# Mutations in a minibinder against bacterial Thioesterase-3

A methionine in the C-terminal tail of bacterial Thioesterase-3 offers a flexible, hydrophobic side chain to an incoming binder. It shares the site examined here with a short helix and a strand, and a helical minibinder of 94 residues lies across all three. Every structure and outcome below reflects a prediction model's view of the interface, and none is a laboratory measurement.

Target sequence: MDYLTEIKVRGYHADFYGHVNNARYLEFFEEDRWAQLESKIDLEQWARSGRVFLVVNINVNYRKAVGVGEHLLVSTVLEKVGNKSAVLRQEIVLKQSREVVADALVTFVVRDASGRAMVMEGELLADLGKIGMAADGS

Starting binder: NKLKNFKFDDLKKFPGLQKILKILKDLDDISDEEEKELKKAADKLFAEIEKELGVKFTEEEKEKIYKRFRNGPKDKSNIKFGLIKLYNILMEKQ

Predicted structure:
Amino acid sequence: MDYLTEIKVRGYHADFYGHVNNARYLEFFEEDRWAQLESKIDLEQWARSGRVFLVVNINVNYRKAVGVGEHLLVSTVLEKVGNKSAVLRQEIVLKQSREVVADALVTFVVRDASGRAMVMEGELLADLGKIGMAADGS
Amino acid sequence: NKLKNFKFDDLKKFPGLQKILKILKDLDDISDEEEKELKKAADKLFAEIEKELGVKFTEEEKEKIYKRFRNGPKDKSNIKFGLIKLYNILMEKQ
């Protein structure tokens, strides 16, 4: 798997105890969500059609403390698709060991120009499918 | 070039897909007989697409698509993931 987002942990990422502050992980997740959208979806076409990607819930697990100077890789896949919402699975791993340090389930909607959440079908579903799908568990 | 102009919603036109959707409409576990019907419908769908679009699916590609329909989340995400996998494989053949 080729990662789109690598973060080198800097001093300003760390809290008083020298480890990445929990809020920073949310920023790292967001960085990769935008990297996936920008590299795989025609966001200029979405903007012209009034489509807006909106996160409505994040469930995060913090698995391992991370120190300054470490390198993190972030991944994003489509976990499931409901009628008008979908869930991304995101992971952050240590680059060297590939040990998982945080993971999240991110629920999102796509609003159209009228401000309504779109049904996840048709061209929208095809676009979301470019992000990649979670493993099928086999 | 039919593949170049093929859109995601064009998948709905194939009778094999309509059979897959009918079999999978239920969120309960499917029986051994329903699994045989699902595999037959998937093989029909692949043949229809190959004929219409002039493409060939490898056995590996067919298995990956089939597993998405069969084994995906039963909240109807399995259907959508099957469609996504099928469409993405087709677009890679351009």

The binder's fifth helix provides most of the starting interface, with support from its first and fourth. Each mutant is made from, and compared with, the best design so far, called the parent. All mutations are in the binder.

## Phe8→Asn and Lys80→Leu

Per the model, Phe8→Asn with Lys80→Leu probably impairs recognition of the target severely. In the parent, first-helix Phe8 packs against target Gly122, Leu125 and Ala126. Binder Lys80, in the fifth helix, lies against target Val81 and Leu125 and hydrogen-bonds to the backbone of target Gly82 and Met120. The mutant cannot be placed reliably. Lost hydrophobic cover and lost hydrogen bonds are both plausible causes, and the parent is kept.

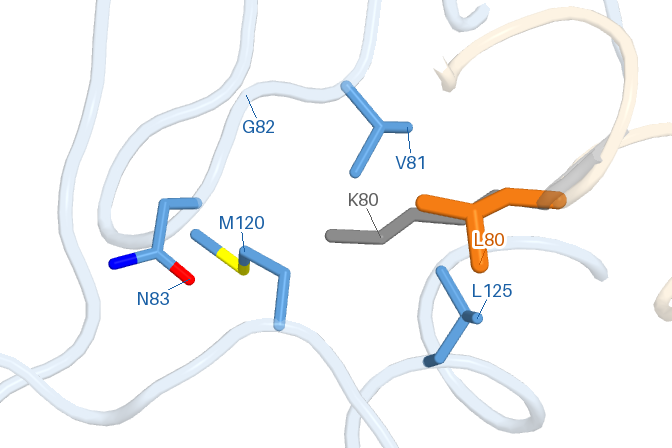
Lys80→Leu near target Val81, Gly82, Met120 and Leu125, with the old side chain gray, the new one orange and target residues blue. Each close-up shows one of several predicted models, with close polar atoms joined by dashes; the text goes by what most predictions agree on, which may be fewer bonds.

## Tyr87→Leu

The computed reading on Tyr87→Leu is a probable large loss in affinity. Both side chains reach target Ala126 from the fifth helix, but binder Phe8 loses its own contact with that alanine in the mutant. The broad ring may help organize packing over this small residue in a way leucine cannot. Tyr87 stays.

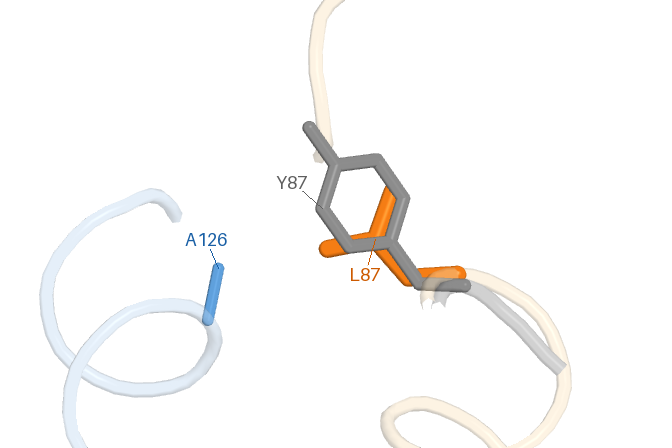
Tyr87→Leu beside target Ala126.

## Lys67→Leu and Asn88→Leu

Were the binder to take on Lys67→Leu and Asn88→Leu, the predicted result would be a large loss of binding. Fourth-helix position 67 only grazes target Asp136 with either side chain. Fifth-helix Asn88 hydrogen-bonds to the backbone of target Gly129, whereas leucine rests against target Lys130. The missing bond is the likelier cause, although the pair is not separated. Neither mutation is kept.

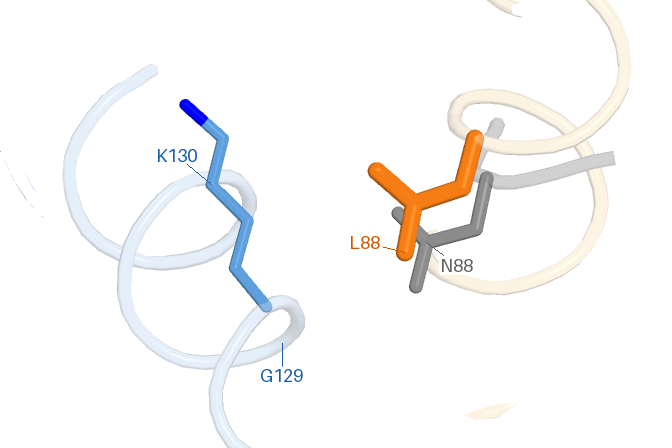
Asn88→Leu with target Gly129 and Lys130.

## Lys85→Gln

According to the model, Lys85→Gln probably enhances recognition of the target. This fifth-helix position packs against target Met133 before and after, so the contacts do not explain the gain. A neutral, polar side chain may suit the edge of this hydrophobic patch better than a charged one. The mutant becomes the parent.

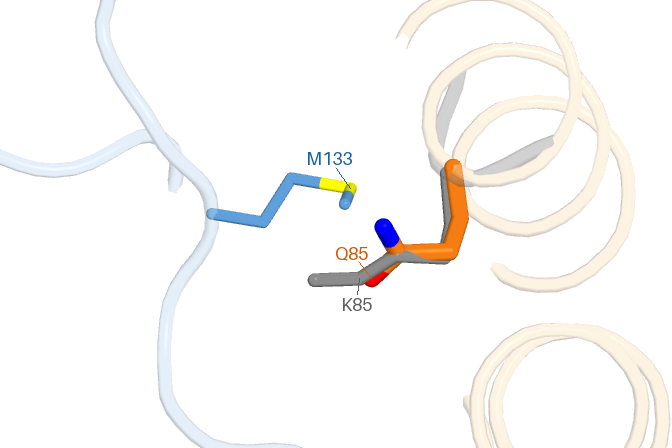
Lys85→Gln beside target Met133.

## Phe8→Ile

For Phe8→Ile, the prediction is a probable gain in affinity. Isoleucine covers the same target residues as the ring did: Gly122, Leu125 and Ala126. A compact hydrophobic group may fit this shallow surface more closely, though the contacts show no difference. Ile8 is carried forward.

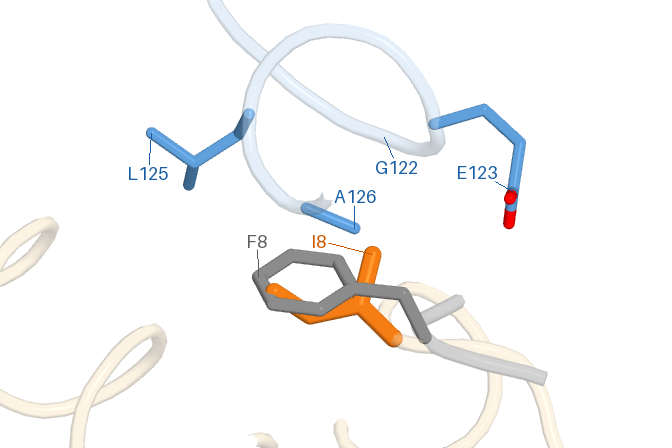
Phe8→Ile with target Gly122, Glu123, Leu125 and Ala126.

## Lys12→Glu and Ile84→Val

With Lys12→Glu and Ile84→Val, the binder would be expected to lose binding strength. First-helix Lys12 brushes target Glu121, while glutamate makes no stable contact and may be repelled. Fifth-helix Val84 retains the isoleucine's partners, target Leu125, Gly129 and Met133, with one carbon fewer. This mutant cannot apportion the loss, and the parent stands.

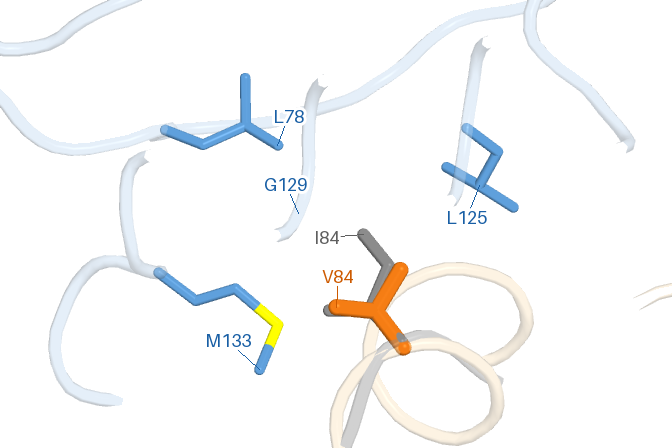
Ile84→Val among target Leu78, Leu125, Gly129 and Met133.

## Pro73→Phe and Lys76→Gln

Per the model, Pro73→Phe with Lys76→Gln probably impairs recognition. Fourth-helix Pro73 makes marginal contact with target Glu79, which phenylalanine does not maintain. Fifth-helix position 76 has no consistent partner either way. The contacts explain little, though removing proline could alter the turn between these helices. Both mutations are dropped.

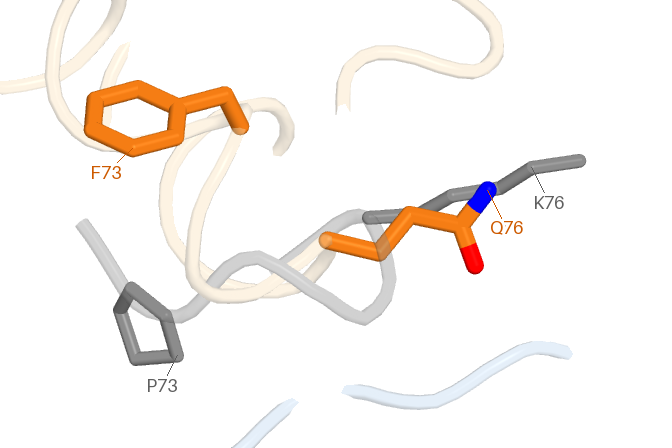
Pro73→Phe and Lys76→Gln, with the old binder laid onto the new pose and no target residue close enough to draw.

## Lys76→His and Gln85→His

The computed reading on Lys76→His with Gln85→His is a probable loss in affinity. His76 gains only a glancing contact with target Val81, and His85 packs against target Met133 as glutamine does. A rigid ring may adapt less well to the methionine, but either mutation could be responsible. The parent is unchanged.

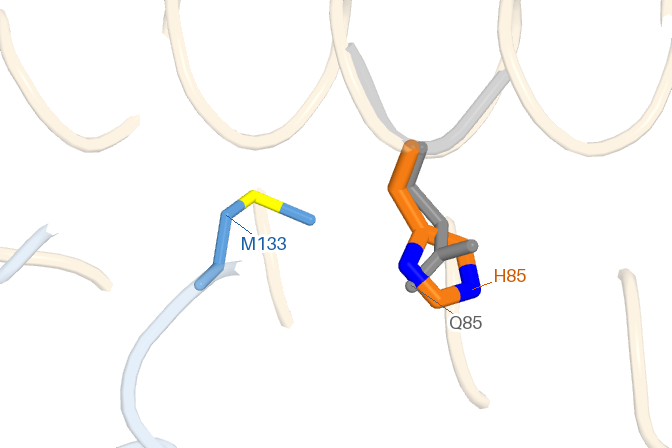
Gln85→His beside target Met133.

## Lys67→Arg and Phe81→Leu

Were the binder to adopt Lys67→Arg and Phe81→Leu, the predicted result would be improved binding. Where lysine only grazes target Asp136, Arg67 packs against it and forms a salt bridge, a pairing well suited to its guanidinium group. Fifth-helix Leu81 keeps target Leu78 and Met133 but gives up the ring's contacts with target Glu79, Lys80 and Val81. Neither mutation can be credited alone, and both enter the parent.

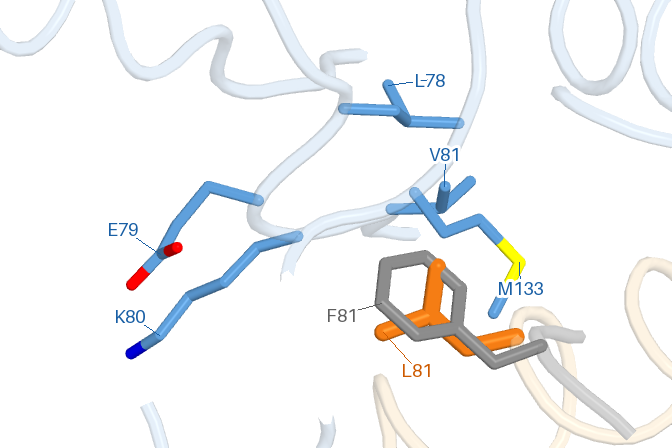
Phe81→Leu with target Leu78, Glu79, Lys80, Val81 and Met133.

## Lys25→Glu

In the model, Lys25→Glu probably leaves recognition intact. Neither side chain engages the target from this second-helix position, which presumably explains why reversing the charge matters little. The parent is retained.

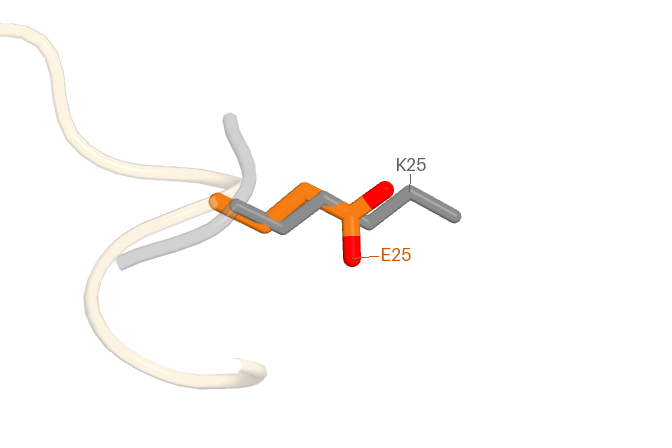
Lys25→Glu, with no target residue close enough to draw.

## Glu60→Lys

For Glu60→Lys, the prediction is probably no real difference in affinity. This part of the fourth helix makes no stable target contact with either charge. The mutation is not carried forward.

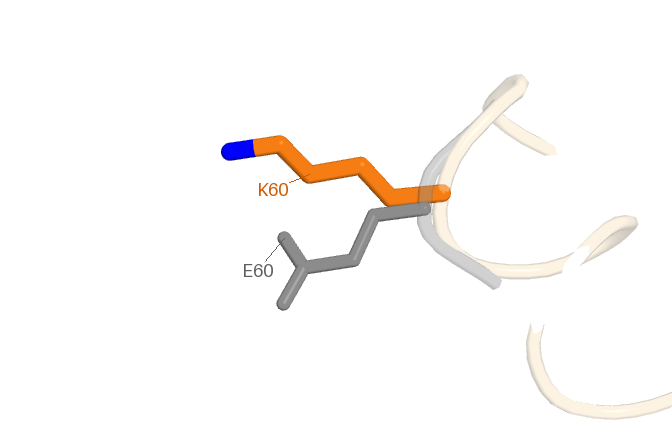
Glu60→Lys, with no target residue within drawing range.

## Lys80→Leu and Leu81→Phe

If the binder took on Lys80→Leu and Leu81→Phe, the expected result would be a large loss of binding. Leu80 still packs against target Val81 and Leu125 but cannot hydrogen-bond to the backbone of target Gly82 and Met120. Phe81 recovers its former contacts along the target strand. Because earlier parents accommodate Phe81, the loss of the lysine's amino group is the likelier cause, consistent with the first mutant. The parent stands.

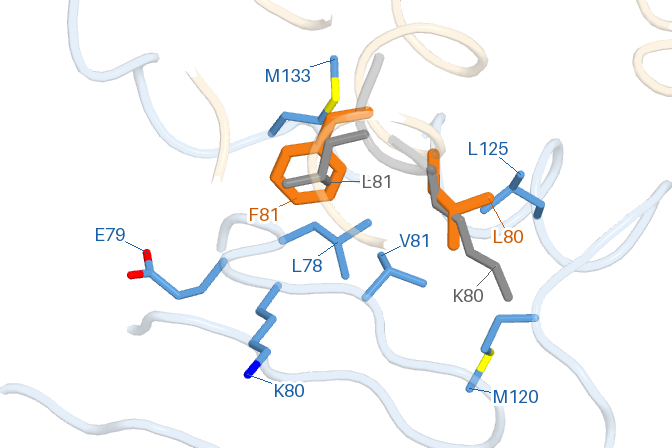
Leu81→Phe and Lys80→Leu with target Leu78, Glu79, Lys80, Val81, Met120, Leu125 and Met133.

## Ile84→Val

Per the model, Ile84→Val alone probably leaves recognition intact. Valine again contacts target Leu125, Gly129 and Met133, although binder Leu83 loses its packing against Leu125. This tolerance suggests that Lys12→Glu contributes to the earlier paired loss, with the caveat that the parents differ. Ile84 stays.

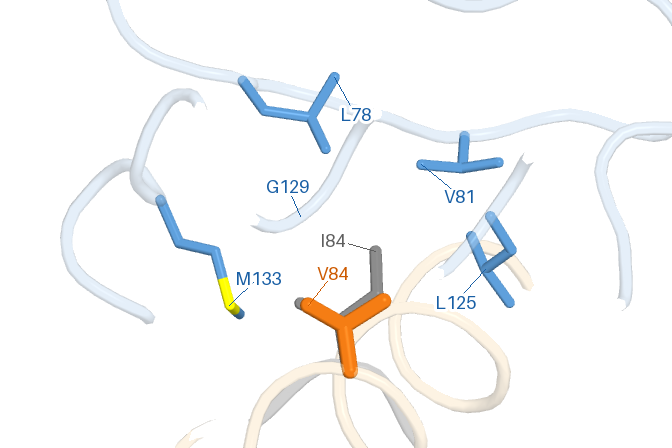
Ile84→Val with target Leu78, Val81, Leu125, Gly129 and Met133.

## Met91→Lys

The computed reading on Met91→Lys is that affinity probably changes little. Position 91 lies near the end of the fifth helix, and neither the hydrophobic nor the charged side chain has a lasting target partner. The parent is kept.

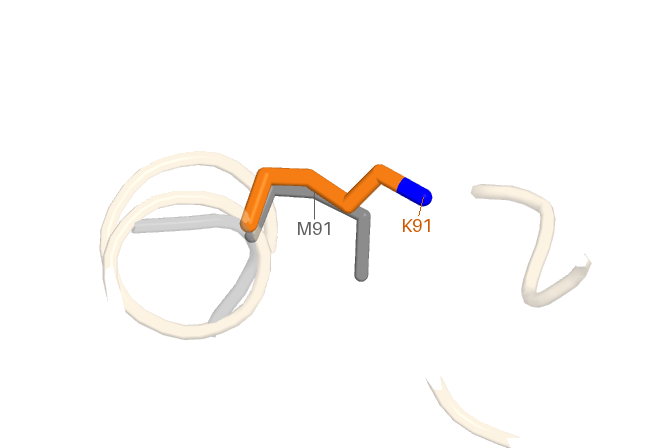
Met91→Lys, with no target residue near enough to show.

## Ser77→Trp

Were the binder to take on Ser77→Trp, the predicted result would be weaker binding. Ser77, early in the fifth helix, packs against target Lys80 and hydrogen-bonds to the backbone of target Val81. Tryptophan loses that bond while spreading over target Lys80, Val81, Gly82 and Val87. Elsewhere, binder Asp9 gains a hydrogen bond to the target Gly122 backbone, and binder Lys12 a salt bridge to target Glu121. These additions apparently do not compensate, and Ser77 stays.

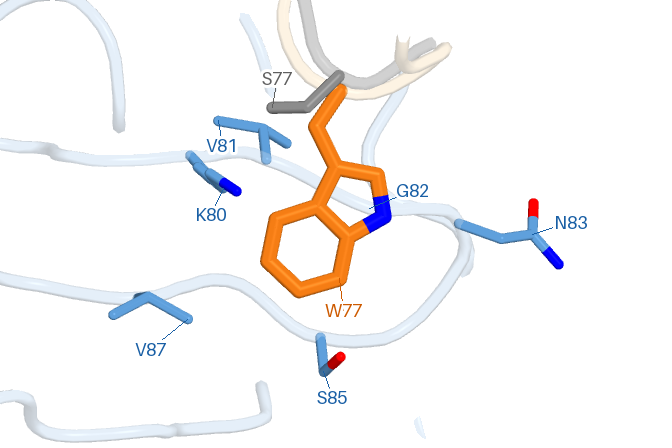
Ser77→Trp with target Lys80, Val81, Gly82, Asn83, Ser85 and Val87.

## Gln85→Leu

According to the model, Gln85→Leu probably impairs recognition. Leucine still packs against target Met133, but binder Arg67 and Arg68 both lose contact with target Asp136, and the salt bridge disappears. The branched side chain may shift the target's tail, so greater hydrophobicity brings no benefit here. Gln85 is retained.

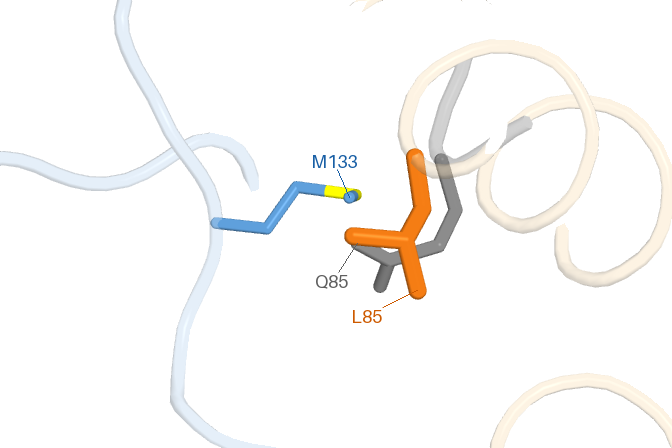
Gln85→Leu beside target Met133.

## Asp75→Glu

For Asp75→Glu, the prediction is a probable loss in affinity. Both acids form a salt bridge to target Lys80 from the loop preceding the fifth helix, but binder Leu81 no longer packs against target Leu78 in the mutant. The extra methylene may preserve the charge pair at the cost of nearby fit. Asp75 stays.

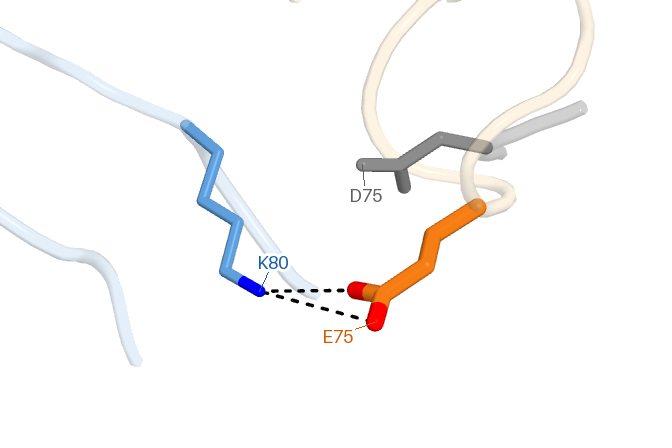
Asp75→Glu beside target Lys80.

## Ser77→Val

With Ser77→Val, the binder would be expected to bind more weakly. Valine packs against target Lys80 and Val81 but, like tryptophan, loses the backbone hydrogen bond. Binder Asp9 again bonds to the target Gly122 backbone, and binder Leu81 gains contact with target Lys80. Losses with both a small and a large replacement suggest that the hydroxyl itself matters. The parent is unchanged.

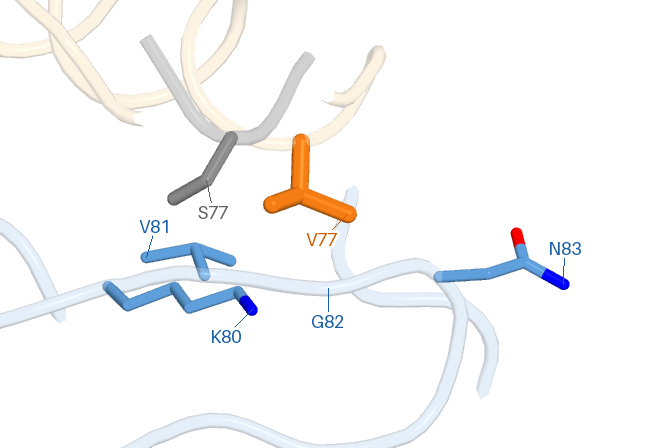
Ser77→Val with target Lys80, Val81, Gly82 and Asn83.

## Arg67→Tyr and Ser77→Trp

Per the model, Arg67→Tyr with Ser77→Trp probably impairs recognition severely. Trp77 again trades the serine's hydrogen bond for broader packing. Tyr67 packs against target Gly137 and hydrogen-bonds to its backbone, but the salt bridge to target Asp136 is gone, as is the packing of binder Arg68 on that residue. The loss exceeds that of Ser77→Trp alone, which suggests that tyrosine is a poor substitute for the charge pair. Neither mutation is kept.

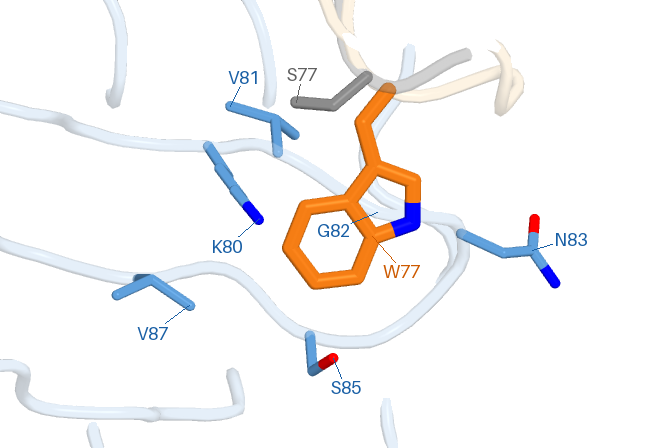
Ser77→Trp among target Lys80, Val81, Gly82, Asn83, Ser85 and Val87.

## Final design

The best design carries Phe8→Ile, Lys67→Arg, Phe81→Leu and Lys85→Gln. It is predicted to bind far better than the starting binder, and its interface is modelled with confidence.

Final binder: NKLKNFKIDDLKKFPGLQKILKILKDLDDISDEEEKELKKAADKLFAEIEKELGVKFTEEEKEKIYRRFRNGPKDKSNIKLGLIQLYNILMEKQ

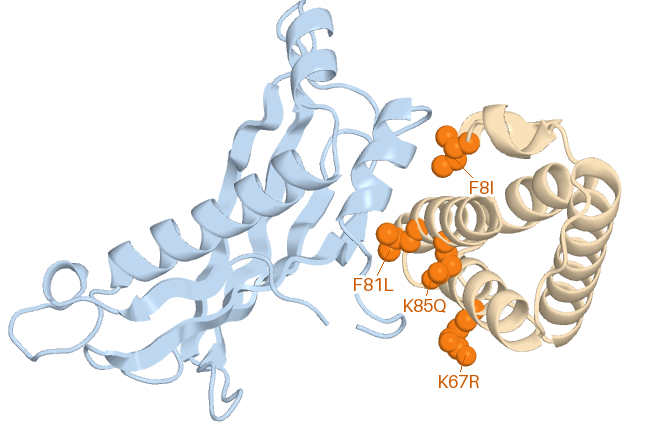
The final complex, with the target pale blue, the binder pale orange and side chains that differ from the start as orange spheres.

## What the target wants from a binder

The predictions favor compact hydrophobic side chains over target Leu125 and Met133. Isoleucine serves at binder position 8, leucine at 81 and 83, and isoleucine or valine at 84. Position 87, over target Ala126, prefers tyrosine to leucine, while position 85, beside target Met133, does best with neutral, polar glutamine.

Around this patch, the predictions favor polar groups that reach the target's backbone: binder Ser77 to Val81, binder Lys80 to Gly82 and Met120, and binder Asn88 to Gly129. The evidence is most direct for Ser77, since the other two are changed only in double mutants. Binder Arg68 adds a backbone bond to target Ala134, though it is never varied. Salt bridges flank the site, with the short acid Asp75 meeting target Lys80 and binder Arg67 meeting target Asp136.

The main change to avoid is trading these polar groups for hydrophobic bulk, which lowers predicted binding even when new contacts appear. An acid at binder position 12, near target Glu121, is also suspect. Binder positions 25, 60 and 91 lie off the interface and accept the charge changes tried with little predicted effect.